# Mutating a nanobody against a Barwin-like endoglucanase

The target was the Barwin-like endoglucanase from *Conidiobolus coronatus*.

Target sequence: MRLISLLSTLLSSNYTIAASIGELKGSQLISWLNYQNMDSNSKQSPPSCGYDYSKLDLNRVTAVEGLNKSQCGACLKVTNPTSNNEVYVLVIDMGGKGLDLSESSYTKLFNTTDQPLRAEWETVDNSFCDGILKY

Starting nanobody binder, numbered sequentially along the chain: QVQLVESGGGLVQPGGSLRLSCAASGFTVEDYDMNWYRQVPGQGLEWVTSITVFDFIFYADSVKGRFTVSRDNPKSTVSLQMNSLKPEDTGVYYCMARVGVTSPIFHWGQGTQVTVSS

Every structure and outcome below is a computed prediction of the interface, not a laboratory measurement.

## 1. Threonine 52 to lysine

The binder's Thr52, in CDR2, rested against target Ser48 and hydrogen-bonded to its backbone. Mutating it to lysine gave a large predicted loss of affinity relative to the parent sequence, meaning the best design so far. No reliable pose emerged, possibly because a long, charged side chain could not fit so close to the target's backbone.

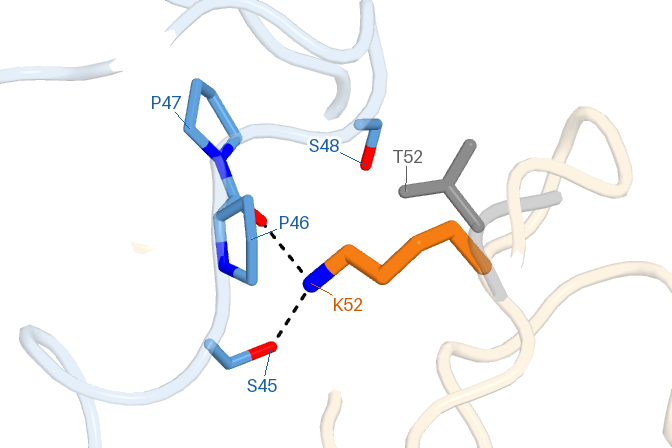
Threonine 52 to lysine near target Ser45, Pro46, Pro47 and Ser48, with the old side chain gray, the new one orange and target residues blue. These views use one predicted model apiece and draw its polar contacts as dashes; the text goes by what most predictions agree on, which may be fewer bonds.

## 2. Phenylalanine 54 to isoleucine and phenylalanine 56 to serine

In CDR2, Phe54 contacted target Ser48, Cys49, Leu67, Asn68, Lys69, Cys72 and Met94, and its backbone hydrogen-bonded to Lys69. The binder's Phe56 lay against target Cys49, Gly50 and Lys69.

The double variant was predicted to associate about as readily as the parent sequence, which was kept. Ile54 reached only target Ser48, Leu67 and Lys69, Ser56 made little contact, and Thr52 lost its hydrogen bond. New framework contacts, from the binder's Tyr37 and Leu45 to target Asn41, Gln44 and Ser45, may have compensated.

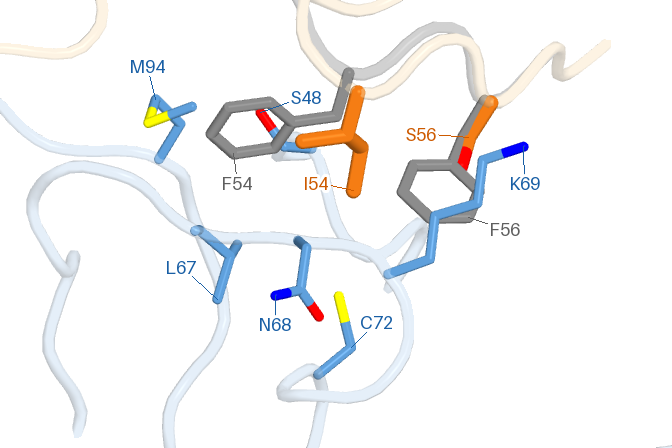
Phenylalanine 54 to isoleucine and phenylalanine 56 to serine near target Ser48, Leu67, Lys69 and Met94, with the old binder overlaid on the new pose.

## 3. Threonine 52 to histidine and arginine 98 to leucine

The binder's Thr52 bonded to the backbone of target Ser48, while its Arg98, in CDR3, hydrogen-bonded to target Ser42. Together, the mutations greatly destabilized the modelled complex, leaving no dependable pose. A bulky ring at position 52 could have crowded the target, but its effect could not be separated from the loss of arginine.

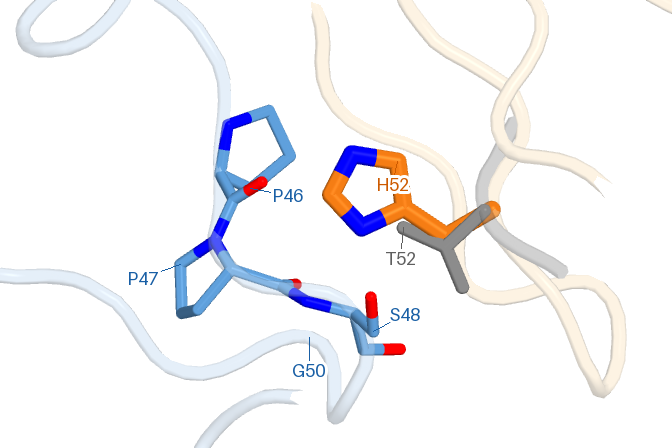
Threonine 52 to histidine near target Pro46, Pro47, Ser48 and Gly50, with the variant overlaid on the earlier pose.

## 4. Glycine 100 to tryptophan

The binder's Gly100, in CDR3, only grazed target Ser48, Asp93 and Met94. Tryptophan appeared to have little effect on predicted binding and was not kept.

Its ring reached target Leu33, Gly95 and Asp100, and the binder's Arg98 formed a salt bridge with target Asp93. However, the binder's Val101 and Thr102 lost hydrogen bonds to target Asp93, Gly96 and Asp100, so gains and losses probably cancelled.

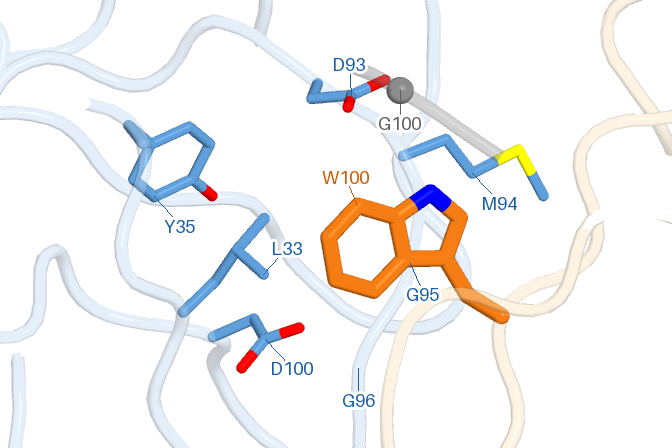
Glycine 100 to tryptophan near target Leu33, Asp93, Gly95 and Asp100, with the old binder overlaid on the new pose.

## 5. Serine 103 to proline

The binder's Ser103, also in CDR3, brushed target Gly95. With proline, the binder was predicted to be about equally potent at binding, and the parent sequence stayed.

Pro103 made no lasting contact. The binder's Asn35 gained a hydrogen bond to target Ser45, and Arg98 paired with target Asp93, while Val101 lost its bond to that aspartate. This looked like another even trade.

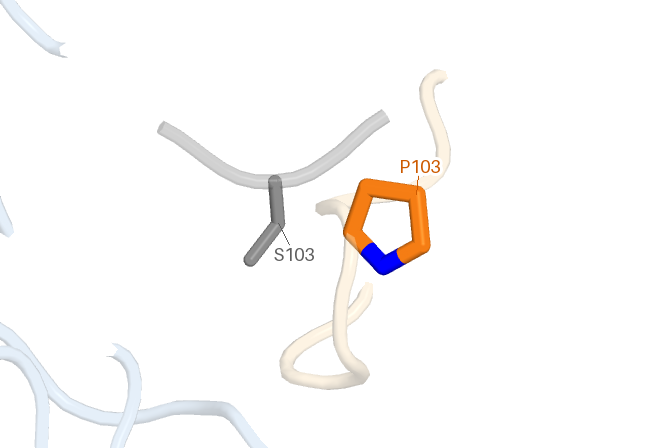
Serine 103 to proline, with the old binder overlaid on the new pose and no target residue near enough to draw.

## 6. Phenylalanine 54 to methionine

The binder's Phe54 sat among target Ser48, Cys49, Leu67, Asn68, Lys69, Cys72 and Met94. When methionine was introduced, the predicted complex was weaker.

Met54 kept the backbone hydrogen bond and every neighbour except target Cys49. A rigid ring may fill this site better than a flexible chain, although isoleucine had been tolerated alongside Ser56, when other contacts shifted too.

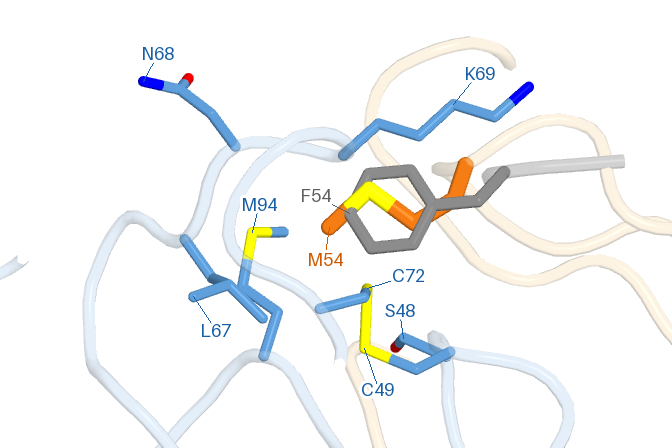
Phenylalanine 54 to methionine among target Ser48, Cys49, Leu67, Asn68, Lys69, Cys72 and Met94.

## 7. Aspartate 33 to serine and phenylalanine 56 to tyrosine

The binder's Asp33, in CDR1, touched and hydrogen-bonded to target Ser48 but lay near the like-charged target Asp93. The binder's Phe56 covered target Cys49, Gly50 and Lys69. The predicted outcome was a gain of affinity, and this variant became the parent sequence.

Ser33 scarcely met target Ser48, Tyr56 kept the same partners, and the binder's Thr102 lost its bond to target Gly96. Relief of charge repulsion is a plausible explanation, but neither mutation was tested alone.

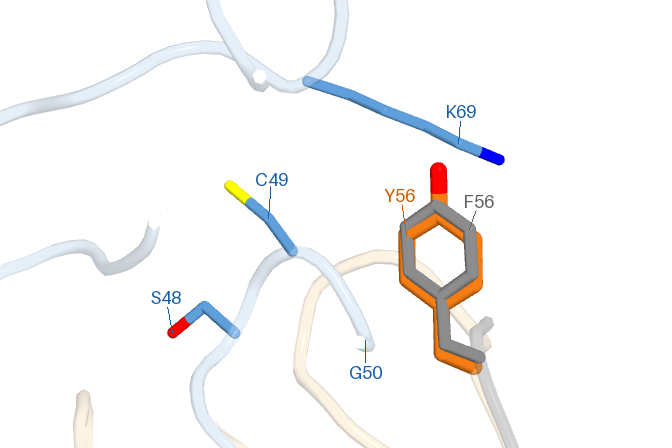
Phenylalanine 56 to tyrosine beside target Ser48, Cys49, Gly50 and Lys69.

## 8. Tyrosine 56 to isoleucine

The binder's new Tyr56 lay against target Cys49, Gly50 and Lys69. The isoleucine variant was predicted to associate less readily than the parent sequence.

Ile56 kept the first two contacts but lost target Lys69, though the binder's Trp47 gained contact with target Pro46. A ring may offer lysine's long side chain a better surface, but the neutral Ile54 and Ser56 variant suggests that need depends on context.

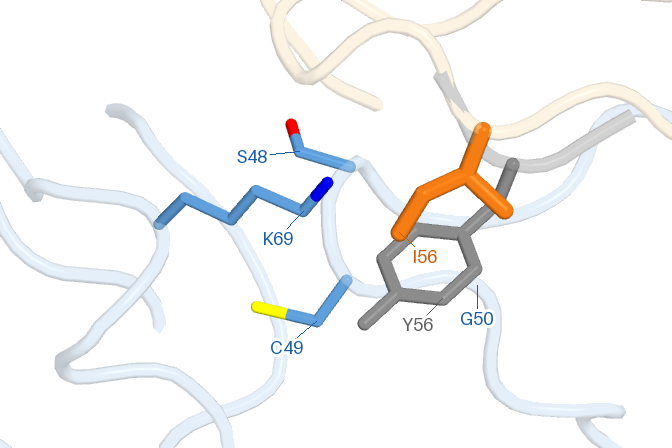
Tyrosine 56 to isoleucine beside target Ser48, Cys49, Gly50 and Lys69.

## 9. Serine 50 to tyrosine

The binder's Ser50, in CDR2, sat against target Pro46. Tyrosine strongly destabilized the predicted complex, and no credible pose was found. The small serine probably occupied a space too narrow for an aromatic ring.

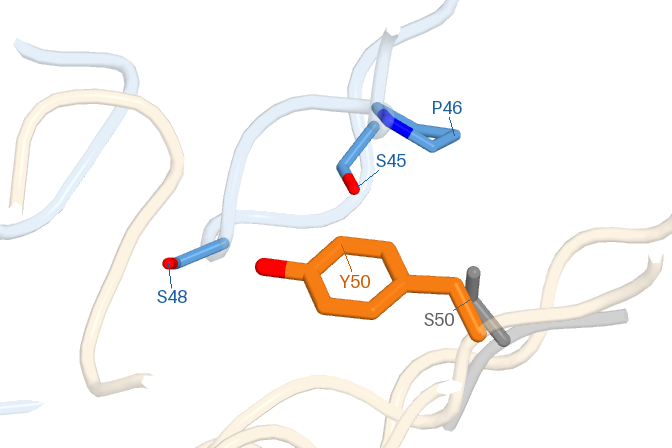
Serine 50 to tyrosine near target Ser45, Pro46 and Ser48.

## 10. Threonine 52 to glutamate

The binder's Thr52 still touched target Ser48 and bonded to its backbone. Glutamate appeared to impair predicted binding severely, with no trustworthy pose. Both charges had now fared badly here, suggesting that size or the lost hydroxyl mattered more than the sign of the charge.

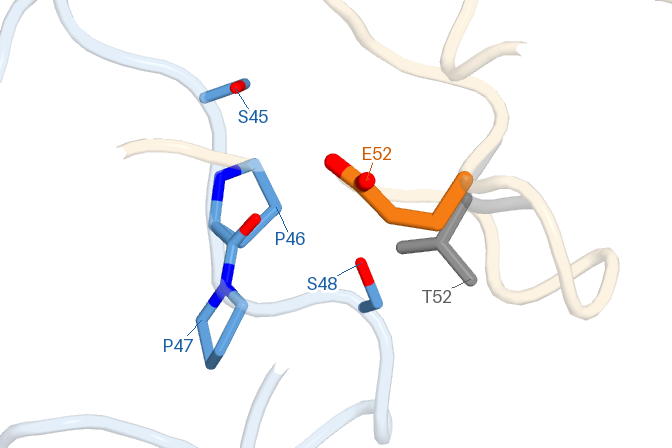
Threonine 52 to glutamate near target Ser45, Pro46, Pro47 and Ser48.

## 11. Serine 103 to aspartate

The binder's Ser103 lightly touched target Met94 and Gly95. Aspartate left the binder about equally potent in predicted binding and was not adopted. Like proline, it made no persistent contact, so this position probably lay at the edge of the interface.

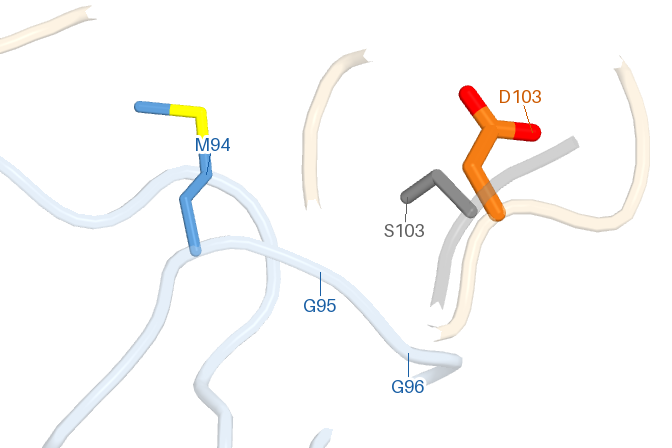
Serine 103 to aspartate near target Met94, Gly95 and Gly96.

## 12. Phenylalanine 58 to asparagine

The binder's Phe58, in CDR2, rested on target Pro46 and Gly50. When asparagine was introduced, the predicted complex was much tighter, and the variant became the parent sequence.

Asn58 still touched target Pro46 and added a hydrogen bond to the backbone of target Gly50. The binder's Trp47 also gained contact with that proline. Glycine leaves its backbone accessible, and a compact amide probably suited it better than a ring lacking polar groups.

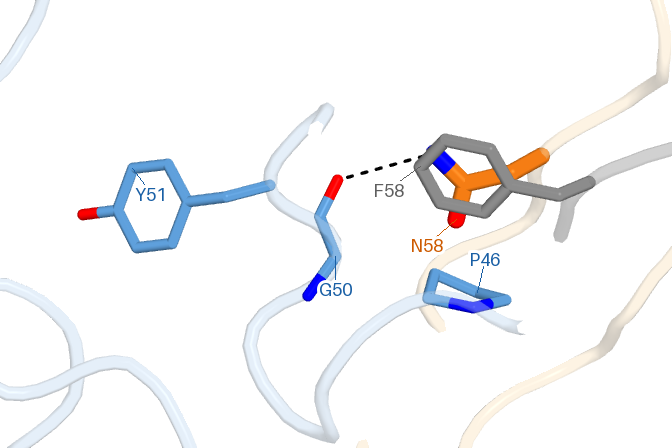
Phenylalanine 58 to asparagine near target Pro46, Gly50 and Tyr51.

## 13. Asparagine 58 to aspartate

The binder's Asn58 touched target Pro46 and bonded to the Gly50 backbone. With aspartate, the predicted outcome was a loss of affinity.

Asp58 lost the bond and only skimmed the proline, although the binder's Tyr37 and Val53 gained contacts with target Asn41 and Met94, respectively. Aspartate is similar in shape but charged and normally unable to donate a side-chain hydrogen bond, which suggests that asparagine acted as a donor.

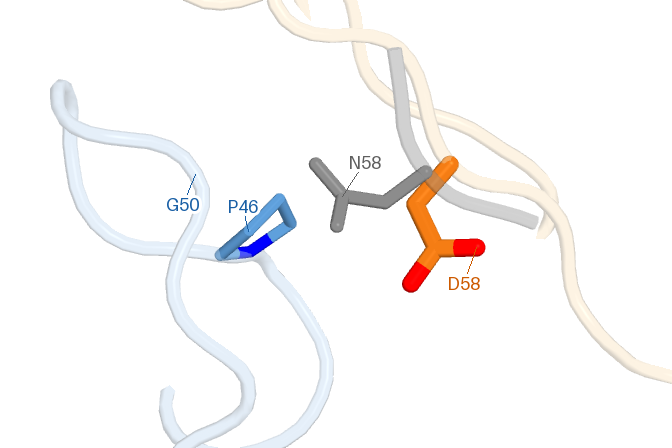
Asparagine 58 to aspartate near target Pro46 and Gly50.

## 14. Tyrosine 56 to methionine and arginine 98 to glycine

The binder's Tyr56 contacted target Cys49, Gly50 and Lys69, while its Arg98 now only brushed target Ser45. The double variant was predicted to associate less readily than the parent sequence.

Met56 missed target Lys69, as isoleucine had, and Gly98 made no stable contact. The binder's Val99 lost its backbone bond to target Ser48, and its Thr102 lost contact with target Tyr35 and a backbone bond to Asp93. Either mutation could have been responsible.

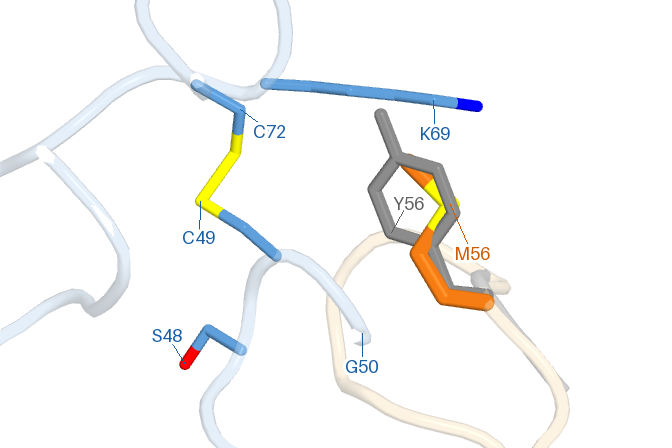
Tyrosine 56 to methionine near target Ser48, Cys49, Gly50, Lys69 and Cys72.

## 15. Threonine 52 to isoleucine

The binder's Thr52 retained its contact and hydrogen bond with target Ser48. Isoleucine greatly destabilized the modelled complex, and no convincing pose remained. It branches like threonine but is larger and lacks the hydroxyl, so a similar shape was apparently not enough.

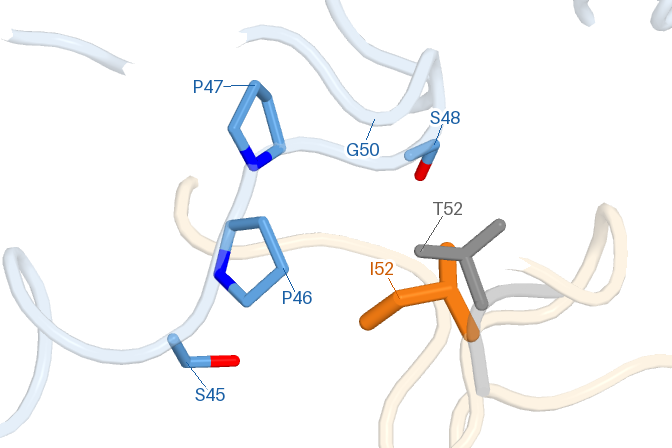
Threonine 52 to isoleucine near target Ser45, Pro46, Pro47, Ser48 and Gly50.

## 16. Arginine 98 to leucine

The binder's Arg98 had only a marginal contact with target Ser45. Leucine, this time alone, appeared to impair predicted binding.

Leu98 made no steady contact. The binder's Tyr37 and Val101 gained contacts with target Ser45, but Trp47 lost its own, Val101 left target Pro47, and Thr102 lost its backbone bond to target Asp93. Arginine may have helped position CDR3 despite touching so little.

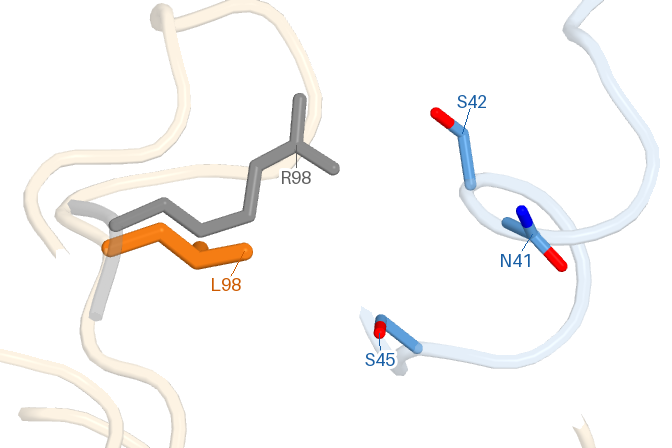
Arginine 98 to leucine near target Asn41, Ser42 and Ser45.

## 17. Serine 50 to tyrosine, alongside Asn58

The binder's Ser50 still sat against target Pro46, now in a parent sequence carrying Asn58. Tyrosine made the binder far less potent in predicted binding.

Tyr50 touched target Pro46 and bonded to the Gly50 backbone, but the pose moved. The binder's Trp47 and Asn58 both lost the proline, and Trp47 also lost target Ser45. Arg98 gained contacts, including a salt bridge to target Asp93, yet these apparently could not offset displacement by the bulky ring.

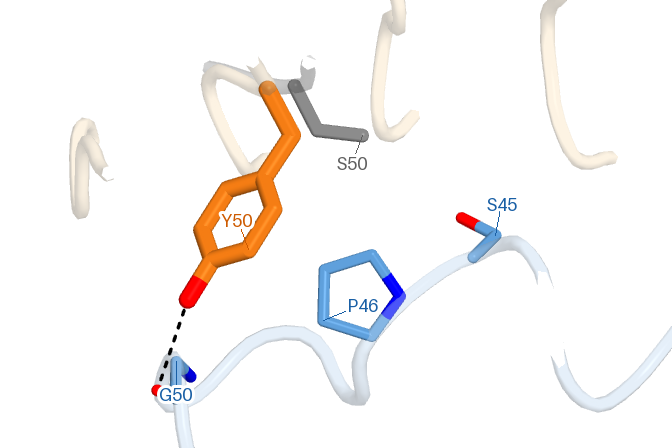
Serine 50 to tyrosine near target Ser45, Pro46 and Gly50.

## 18. Threonine 52 to serine and arginine 98 to lysine

The binder's Thr52 bonded to the backbone of target Ser48, and its Arg98 grazed target Ser45. When both conservative mutations were introduced, the predicted complex was much weaker.

Ser52 preserved threonine's contacts, and Lys98 brushed target Ser42 and Ser45, but the pose shifted. Despite some new contacts elsewhere, the binder's Trp47 lost target Ser45, and its Val99 lost target Ser48 and Met94. Threonine's methyl group or arginine's head group may have steadied the pose, but this variant could not tell them apart.

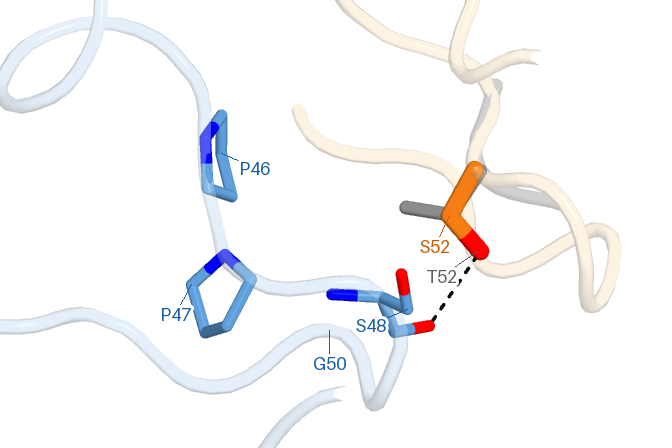
Threonine 52 to serine near target Pro46, Pro47, Ser48 and Gly50.

## What the target wants from a binder

The best design was variant 12, carrying aspartate 33 to serine, phenylalanine 56 to tyrosine and phenylalanine 58 to asparagine. Its interface was modelled with confidence, and its predicted binding far exceeded that of the starting nanobody.

Final sequence: QVQLVESGGGLVQPGGSLRLSCAASGFTVEDYSMNWYRQVPGQGLEWVTSITVFDYINYADSVKGRFTVSRDNPKSTVSLQMNSLKPEDTGVYYCMARVGVTSPIFHWGQGTQVTVSS

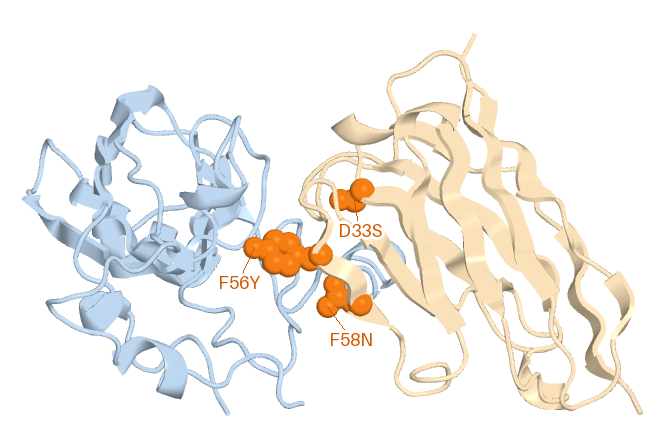
The whole final complex, with the target pale blue, the binder pale orange and side chains differing from the start as orange spheres.

Along the target's loop from Ser45 to Gly50, the predictions favored compact polar binder residues: serine at 50 against Pro46, threonine at 52 bonded to the Ser48 backbone, and asparagine at 58 bonded to the Gly50 backbone. The binder's framework Trp47 lay alongside, on target Ser45 and Pro46. Aromatic rings were generally preferred at binder positions 54 and 56, with phenylalanine between target Leu67, Cys72 and Met94, and tyrosine against target Lys69.

In CDR3, Val99 and Val101 supplied nonpolar contacts with target Met94, Met38, Pro46, Pro47 and Tyr53, while Thr102 met target Leu33, Tyr35 and Asp100. Their backbones bonded to target Ser48 or Asp93, though none of the three was mutated. Binder positions 100 and 103 tolerated the mutations tried without predicted benefit.

The predictions argued against bulk at binder position 50, replacing Thr52 or Arg98, aspartate at 58 and, less certainly, an acidic residue at 33 near target Asp93. They favored side chains that matched the target's backbone while preserving their neighbours' contacts.